# Fitting a helical minibinder to a hemerythrin-like protein

The starting design is a 94-residue minibinder that lays two of its helices against a mostly helical surface of its target, a hemerythrin-like domain-containing protein.

Target sequence: MAVREPDAIALLKQDHREVEDLFEQYEKAKADGRKSKIAEQICSALIAHTMIEEEIFYPAVRGKIEEDTVDEAYVEHDGAKMLIQELMNGSPEDDFYDAKMTVLSEEIKHHVHEEEARSEGMFAQARQAGVDVAELGQQMRQRKQELLAQFKAGGLPQPKTTTFGQMSASAGGVAVPAE

Starting design: SRGERERRIARARKLLKFFRIMRAVLVGFGEGAEAAGDKDKLEAVENFFKLELKRLEKLMEELKSLDPELLEEAKEIYRRHAEAYEKVRRARRA

In silico complex, binder last:
């Protein structure tokens, strides 16, 4: 093969490694300006990632793998989107911003583990079902490039789901109880 | 081993803090959705509470033999999660 393009699963795994590195960078950052830049990168990566999964990958595997696997992935996305909206509407100077970022990191770790699990994860099920991951990868790569260009030109969209409806930016600000 | 037990307790304590944070976020989103009459948003909040309750049950089972005092804290978090879940569930089905 003269040219190798990552398939859909390889593309998604690459996204996972990139966001994990960004979470690690955020944890090590000390200046609020640096944290703010990394937080924007995290939100951008996760919004694009969840959009290509929900628009292309999840519909392609639905009906071909375990329904609970797909259903739980959508639920986990919606939880992450609520946290992303909180982070987009706040700043690192806020008392609970770092805590919300850490919770988002933990939710993403759980979600990634469920997708990448070797024997029963979503990606393993998709390959076993014979899903055309090469064709999906081409579509998803093109769509991701379009989304990232749109975000650069017009800023990050507020994350939206079919299960959450439209979220108001002002409705999601909550204080975290002290321990 | 003592070191392994201490690491597991520290992780569990951190997870309980994360559950409190997520409950506060979910409650806020649920109240906004209820005020707007947004049944789809209420369903999404309800589904995530259900997932959180399942995660808490697994953690509580581990804590029975690991740290009975931390288990009592987890039970209180579970109770508050369950109350918030039922409130959202009733609001969605009303």
């Amino acid at each position: 093969m003269a040219v190798r393009e990552p398939d859909a699963i390889a593309l998604l795994k690459q996204d996972h490694r990139e966001v994990e590195d960004l979470f690690e960078q955020y944890e090590k950052a000390k200046a609020d300006g640096r944290k703010s830049k990394i937080a924007e990168q995290i939100c951008s990566a996760l919004i694009a990632h969840t959009m290509i999964e929900e628009e292309i990958f999840y519909p392609a595997v639905r009906g071909k793998i375990e329904e609970d696997t797909v259903d739980e992935a959508y639920v986990e996305h919606d939880g992450a989107k609520m946290l992303i909206q909180e982070l987009m509407n706040g700043s690192p100077e806020d008392d609970f911003y770092d805590a919300k970022m850490t919770v988002l990191s933990e939710e993403i770790k759980h979600h990634v583990h469920e997708e990448e699990a070797r024997s029963e994860g979503m990606f393993a099920q998709a390959r076993q079902a014979g899903v055309d991951v090469a064709e999906l990868g081409q579509q998803m790569r093109q769509r991701k490039q379009e989304l990232l260009a749109q975000f650069k030109a017009g800023g990050l969209p507020q994350p939206k789901t079919t299960t959450f409806g439209q979220m108001s930016a002002s409705a999601g600000g909550v204080a975290v109880p002290a321990e | 081993s003592r070191g392994e037990r201490e690491r597991r307790i520290a992780r569990a304590r951190k997870l309980l803090k994360f559950f409190r944070i997520m409950r506060a976020v979910l409650v806020g989103f649920g109240e906004g959705a209820e005020a707007a009459g947004d049944k789809d948003k209420l369903e999404a909040v309800e589904n995530f509470f259900k997932l959180e309750l399942k995660r808490l049950e697994k953690l509580m089972e581990e804590l029975k033999s690991l740290d009975p005092e931390l288990l009592e804290e987890a039970k209180e978090i579970y109770r508050r999660h369950a109350e918030a879940y039922e409130k959202v569930r009733r609001a969605r089905r009303a």

All structures and binding effects here are computed predictions, not measurements.

On binder helix 1, a hydrophobic stripe from Leu15 to Phe29 stretches from target Glu106 and Val103 to Leu83 and Met82. On helix 2, binder Phe48 lies over target Gly79, and binder Arg55 reaches target Glu76, Glu107 and His110. Each design is made from the running best, which begins as the starting design, and is compared with it. Mutations are always in the binder.

## Along the two binding helices

Before I put Lys41 to Arg on the order sheet, does it hurt binding? Yes, predicted binding suffers. Neither side chain holds a steady contact from this helix 2 position. Elsewhere binder Met22 leaves target Gly79, but nothing local explains the drop.

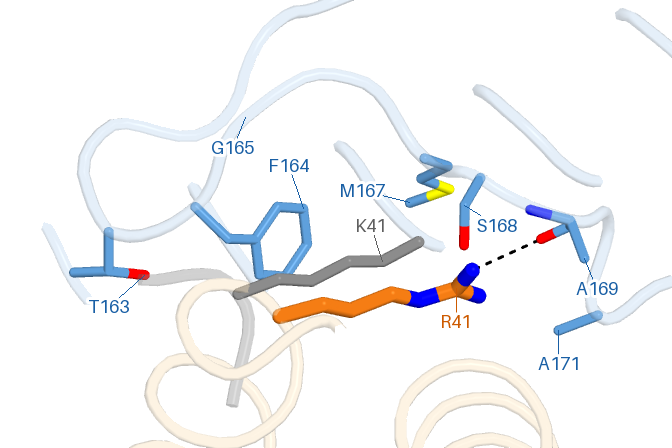
Lys41 to Arg beside target Thr163, Phe164 and Gly165, with the old side chain gray, the new one orange and target residues blue. Only one of the repeated predictions is pictured each time, with dashes for its possible hydrogen bonds; a bond that most other predictions lack is treated as absent in the text.

If I introduce Ala44 to His, Phe48 to Thr and Arg55 to Ser, does binding go down? Yes, it is predicted to drop sharply. The binder can no longer be placed reliably. Helix 2 gives up the ring over target Gly79 and the salt bridges to target Glu76 and Glu107, and adds bulk beside target Asp78. Any of these could contribute.

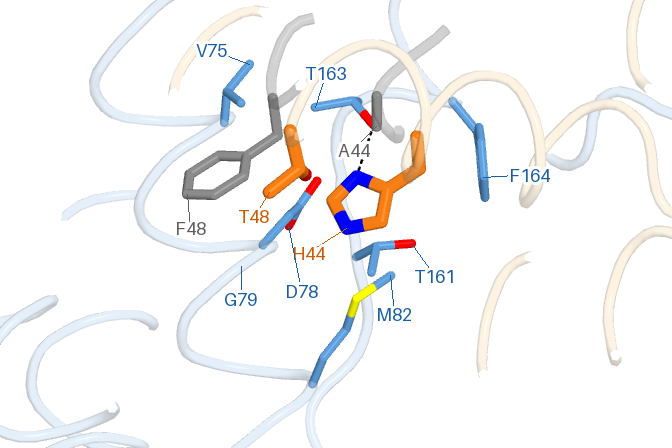
Ala44 to His and Phe48 to Thr, with target Val75, Asp78, Gly79 and Met82.

Can I order Arg20 to Ile, Leu26 to Gln and Phe48 to Ala without worrying about losing binding? No, expect a large loss, with no dependable model of the complex. Binder Arg20 has no steady partner, but Leu26 rests on target Met82, and Phe48 covers target Val75, Gly79 and Glu107. Stripping hydrophobic surface from both helices is a plausible cause.

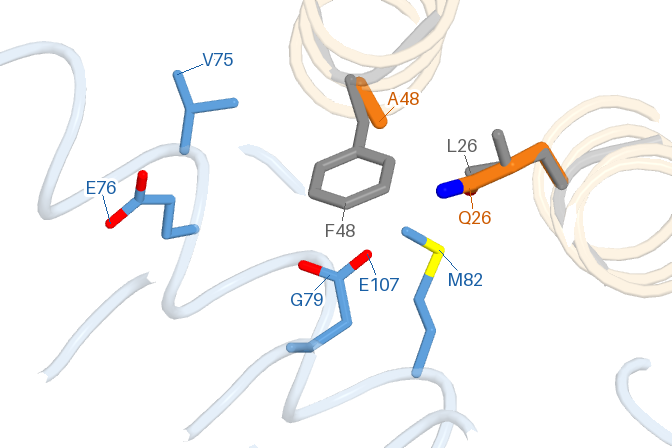
Phe48 to Ala and Leu26 to Gln, laid onto the earlier design's pose, with target Val75, Gly79, Met82 and Glu107.

Before I order Arg20 to His, does it hurt binding? Yes, modelled binding weakens. This helix 1 position makes no lasting contact with either residue, so the contacts offer no explanation.

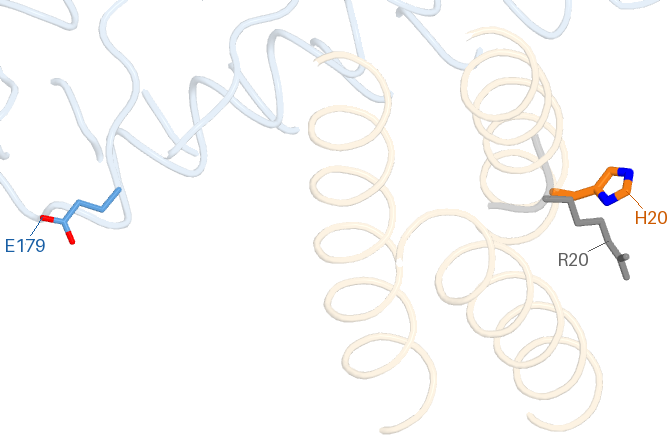
Arg20 to His, with target Glu179.

So if I introduce Ala44 to Met, does binding go down? Yes, predicted binding falls steeply. The alanine only grazes target Asp78 and Thr163. Methionine presses against target Asp78 and Met82, while binder Met22 loses target Gly79. There may be too little room here for a long side chain.

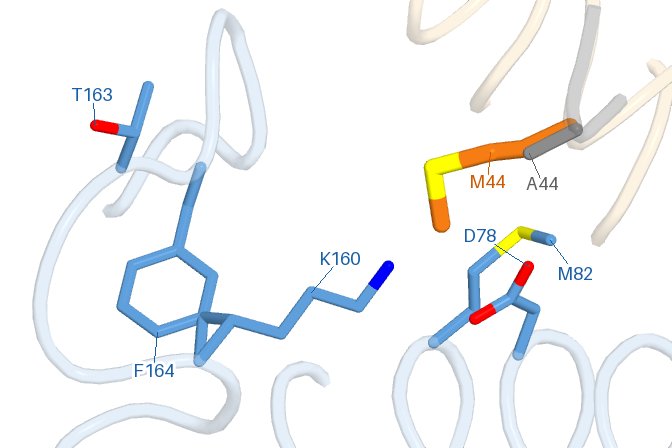
Ala44 to Met, with target Asp78, Met82 and Thr163.

Can I safely order Phe29 to Ser, Asp38 to Ile and Arg55 to Gln? No, binding is expected to be far weaker, and the binder's placement becomes uncertain. Binder Asp38 sits in a loop with no steady partner. The other mutations remove a ring lying on target Met82 and Glu86 and a charge paired with target Glu76 and Glu107, perhaps loosening both ends of the interface.

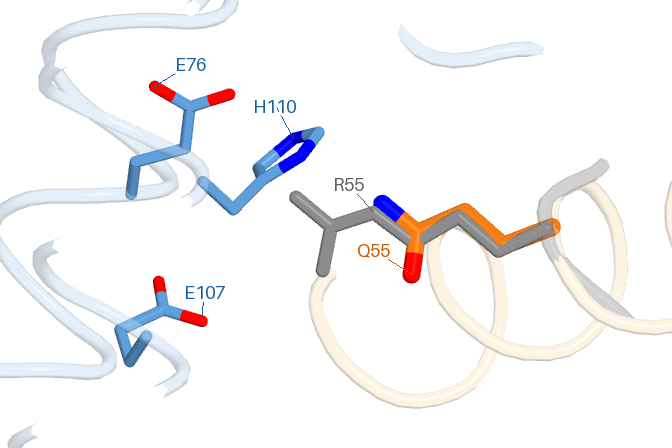
Arg55 to Gln, with target Glu76, Glu107 and His110.

## The centre and the neighboring glutamates

Before Phe48 to Val goes on the order sheet, does it hurt binding? No, it is predicted to help, and this design becomes the running best. Valine keeps target Val75 and Gly79 and trades target Glu107 for Asp78. The binder shifts: its Lys14 gains a salt bridge to target Glu106, while its Leu15 and Leu26 lose their packing. A compact hydrophobic residue may let helix 2 settle better against the target helix.

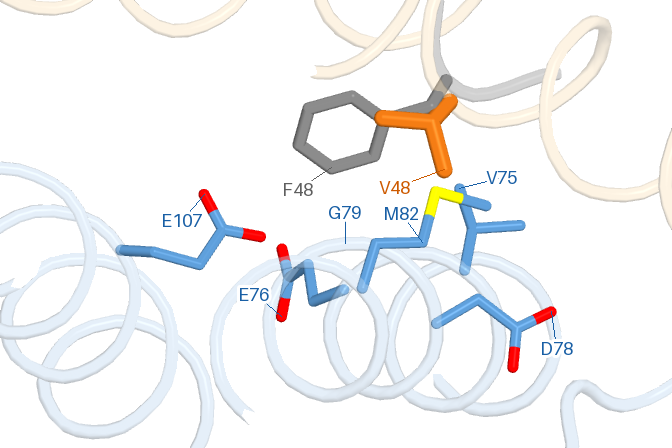
Phe48 to Val, with target Val75, Asp78, Gly79 and Glu107.

If I introduce Arg11 to Asp, Ile21 to Phe and Val48 to Gln, does binding go down? Yes, computed binding drops greatly, and no trustworthy arrangement emerges. The mutations reverse a charge paired with target Glu106, enlarge the residue on target Val103 and put a polar amide over target Gly79. Their effects cannot be separated.

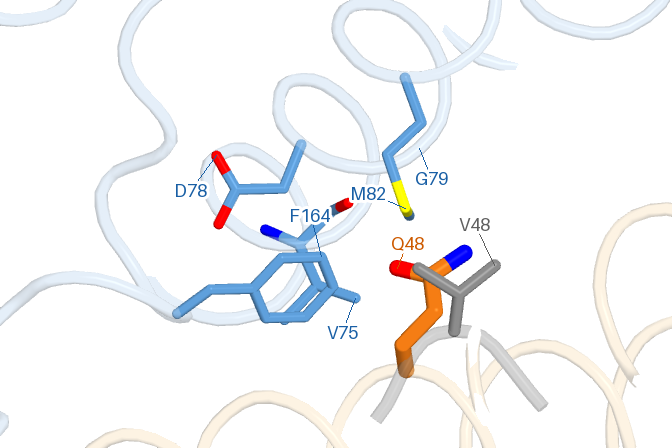
Val48 to Gln, with target Val75, Asp78 and Gly79.

Can I order Val45 to Ile without losing binding? No, predicted binding drops. Both residues reach from helix 2 to target Met82, but binder Lys14 now loses target Glu106. The extra methyl group may disturb how the binder sits.

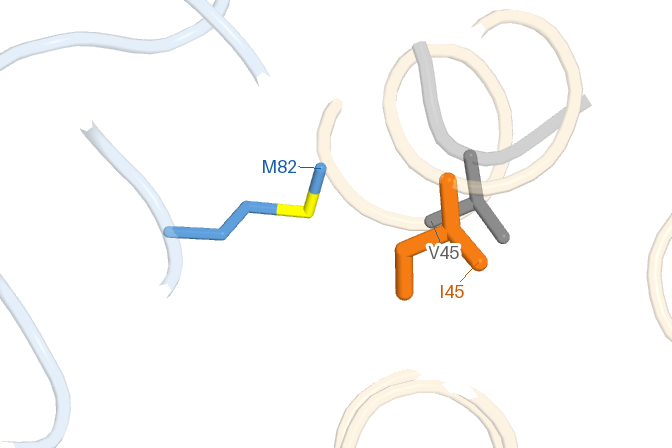
Val45 to Ile, with target Met82.

Before I order Lys14 to Phe, does it hurt binding? Yes, it suffers badly in the prediction. The ring on helix 1 packs against target Thr102 and Glu106 but cannot form the lysine's salt bridge. A new hydrogen bond from binder Glu43 to the backbone of target Gly165 does not compensate. A bulky nonpolar group probably suits this spot beside a carboxylate poorly.

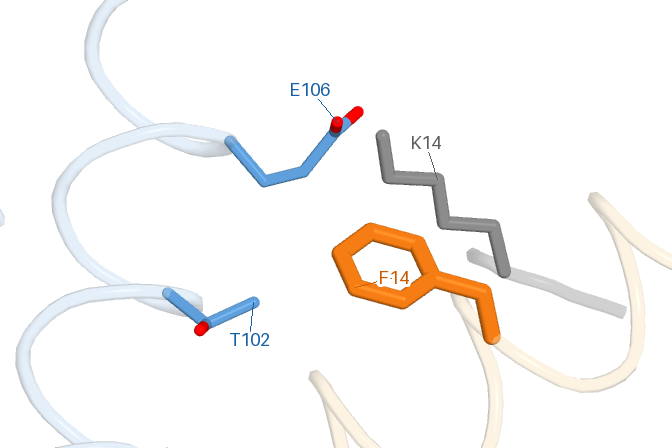
Lys14 to Phe, with target Thr102 and Glu106.

So if I introduce Glu52 to Lys, does binding go down? No, predicted binding goes up, and Lys52 joins Val48 in the running best. The helix 2 glutamate sits close to target Glu107, and lysine turns that likely repulsion into a salt bridge. Binder Lys14 loses its bridge to target Glu106, so that pairing appears dispensable here.

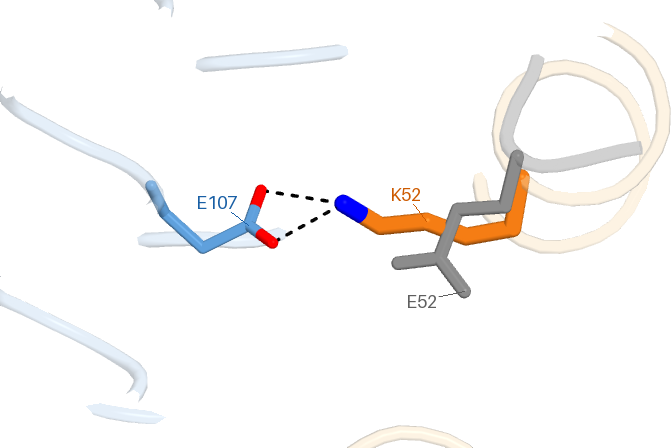
Glu52 to Lys, with target Glu107.

## The ends of the interface and the target's loop

Can I order Glu43 to Leu, Lys54 to His and Arg55 to Asn without worry? No, expect much weaker binding. Binder Leu43 settles on target Phe164, which the glutamate only brushes. However, positions 54 and 55 lose their salt bridges to target Glu72 and Glu107, and Asn55 scarcely reaches target His110. Those losses probably outweigh the new packing.

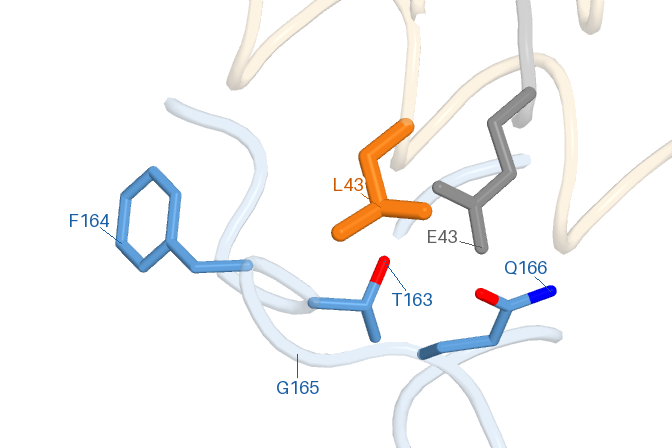
Glu43 to Leu, with target Thr163, Phe164 and Gly165.

Before I put Met22 to Phe, Phe29 to His and Glu43 to Leu on the order sheet, do they hurt binding? No, they are predicted to help, and all three enter the running best. Phe22 keeps the methionine's contacts with target Gly79, Leu83 and Val103 and adds Glu107. His29 still lies against target Met82 and Gln85, and now hydrogen-bonds to the Met82 backbone, Gln85 and Glu86. Leu43 meets target Gly165. A polar ring seems well suited to position 29, though no single mutation can take the credit.

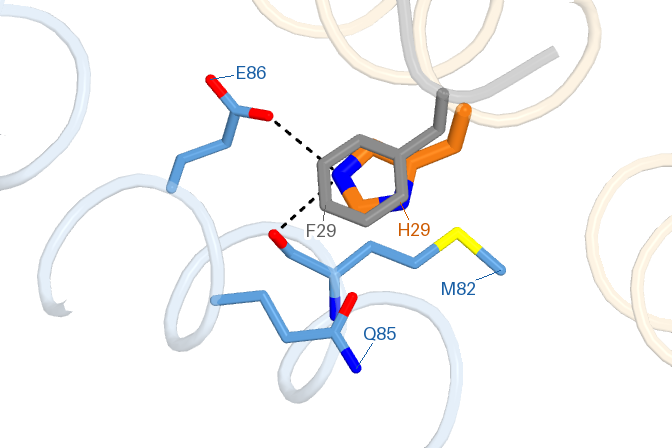
Phe29 to His, with target Met82, Gln85 and Glu86.

If I introduce Glu46 to Leu, Asn47 to Thr and Arg93 to Tyr, does binding go down? Yes, it drops in the model. Thr47 keeps target Val75 and adds Phe164. Leu46 on helix 2 and Tyr93 on helix 3, at positions previously without steady partners, merely skim target Val176. Binder His29 loses its hydrogen bond to target Gln85, which may contribute.

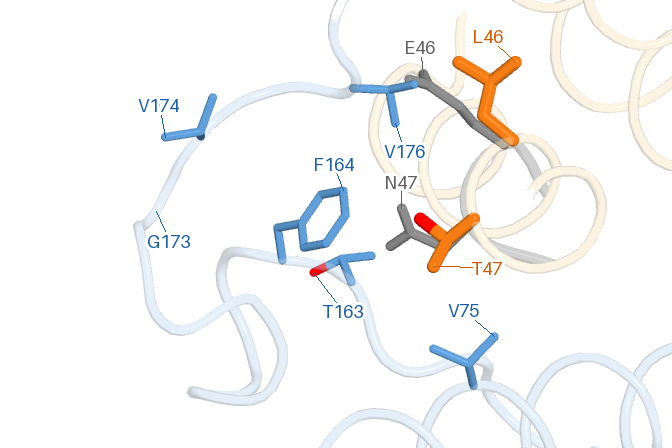
Asn47 to Thr and Glu46 to Leu, with target Val75, Phe164 and Val176.

## Around the rim

Can I order Leu51 to Met without losing binding? Yes, predicted binding holds about steady, and the running best keeps leucine. Methionine stays on target Val75 and Glu76 but leaves Glu72. Binder Lys54 loses its bridge to target Glu72 while binder Arg55 gains bonds to target Glu76 and His110, apparently an even trade.

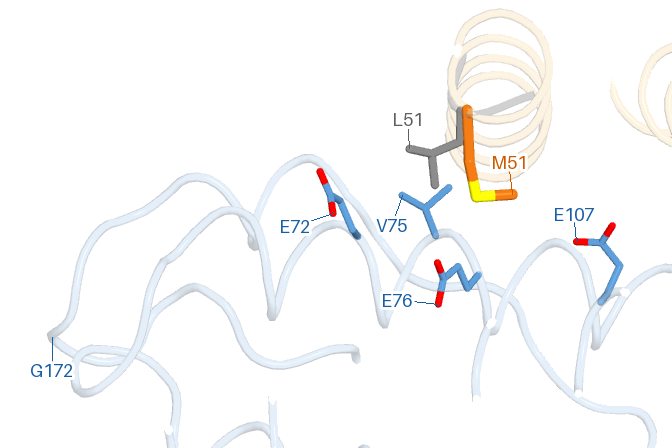
Leu51 to Met, with target Glu72, Val75 and Glu76.

Before I order Asn47 to Ser, does it hurt binding? No, it is computed to be essentially neutral, and it is not carried forward. Both small polar residues touch target Val75. Binder Ala44 gains target Asp78, while binder Lys41 loses target Met82 and Thr161.

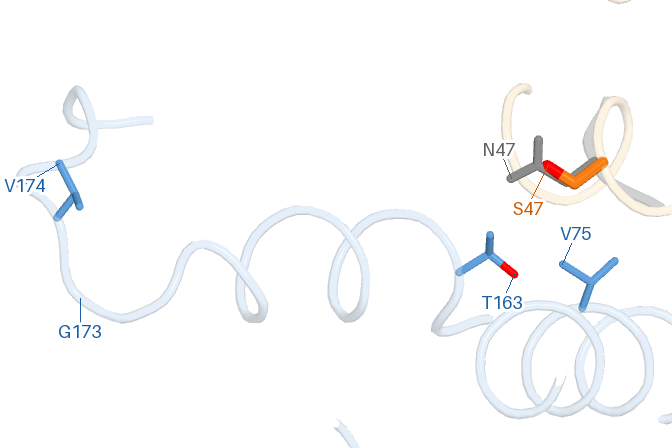
Asn47 to Ser, with target Val75, Thr163 and Val174.

So if I introduce Arg92 to Met, does binding go down? No, modelled binding is about level, and the running best stands. Neither residue engages the target steadily from helix 3. Binder Lys41 and Arg55 gain polar contacts, without evident benefit.

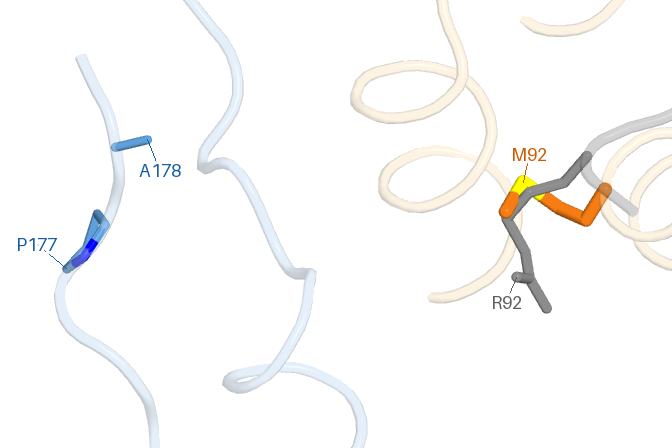
Arg92 to Met, with target Pro177 and Ala178.

Can I safely order His29 to Trp? No, binding is predicted to drop. Tryptophan keeps the packing and the hydrogen bond to target Glu86, but loses the bonds to target Gln85 and the Met82 backbone. Binder Lys41 also comes away from target Met82 and Thr161. The smaller ring, with its two nitrogens, probably fits these partners better.

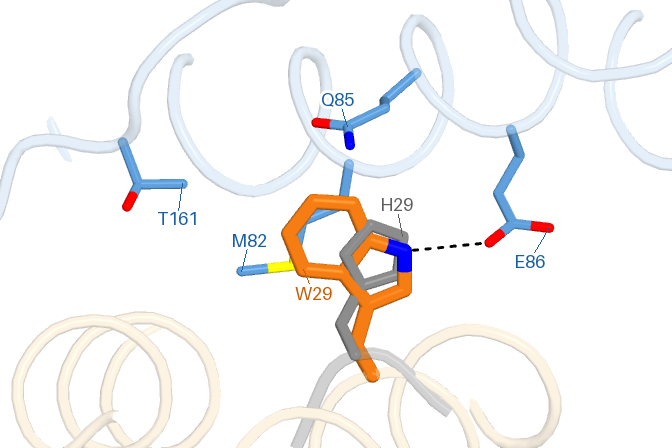
His29 to Trp, with target Met82, Gln85, Glu86 and Thr161.

## The whole interface

The best design overall carries Met22 to Phe, Phe29 to His, Glu43 to Leu, Phe48 to Val and Glu52 to Lys. It is predicted to bind far better than the start, through a confidently modelled interface.

Final design: SRGERERRIARARKLLKFFRIFRAVLVGHGEGAEAAGDKDKLLAVENVFKLKLKRLEKLMEELKSLDPELLEEAKEIYRRHAEAYEKVRRARRA

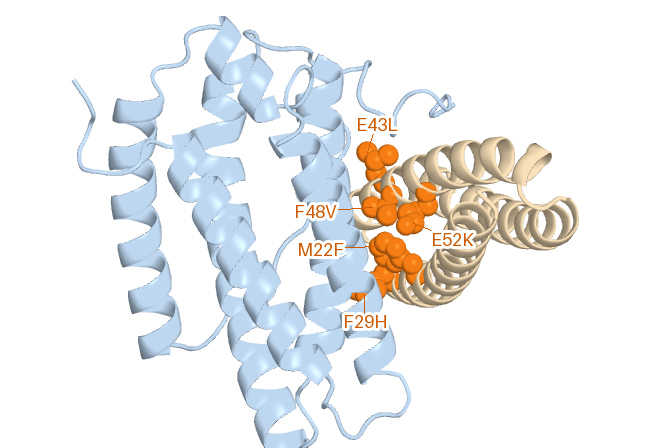
The final complex, with the target pale blue, the binder pale orange and side chains that differ from the start as orange spheres.

The predictions favor a hydrophobic centre. Binder Phe18, Ile21, Phe22 and Val25 cover target Val103 and Leu83, while helix 2 does best with compact residues: Ala44, Val45 and Val48. Around this centre they favor positive charges facing the target's glutamates, with binder Arg11 at target Glu106, Lys52 and Arg55 at target Glu107, and Lys54 at target Glu72. At binder position 29 they favor a small ring that can hydrogen-bond to target Gln85 and Glu86.

The predictions argue against extra bulk at binder positions 44, 45 and 48, an acid at 52, phenylalanine at 14 and tryptophan at 29. Replacing Arg55, or putting alanine or a polar residue at 48, also looks risky, although those changes appear only alongside others. Even binder Arg20 and Lys41, which start without steady contacts, are best left alone on this evidence.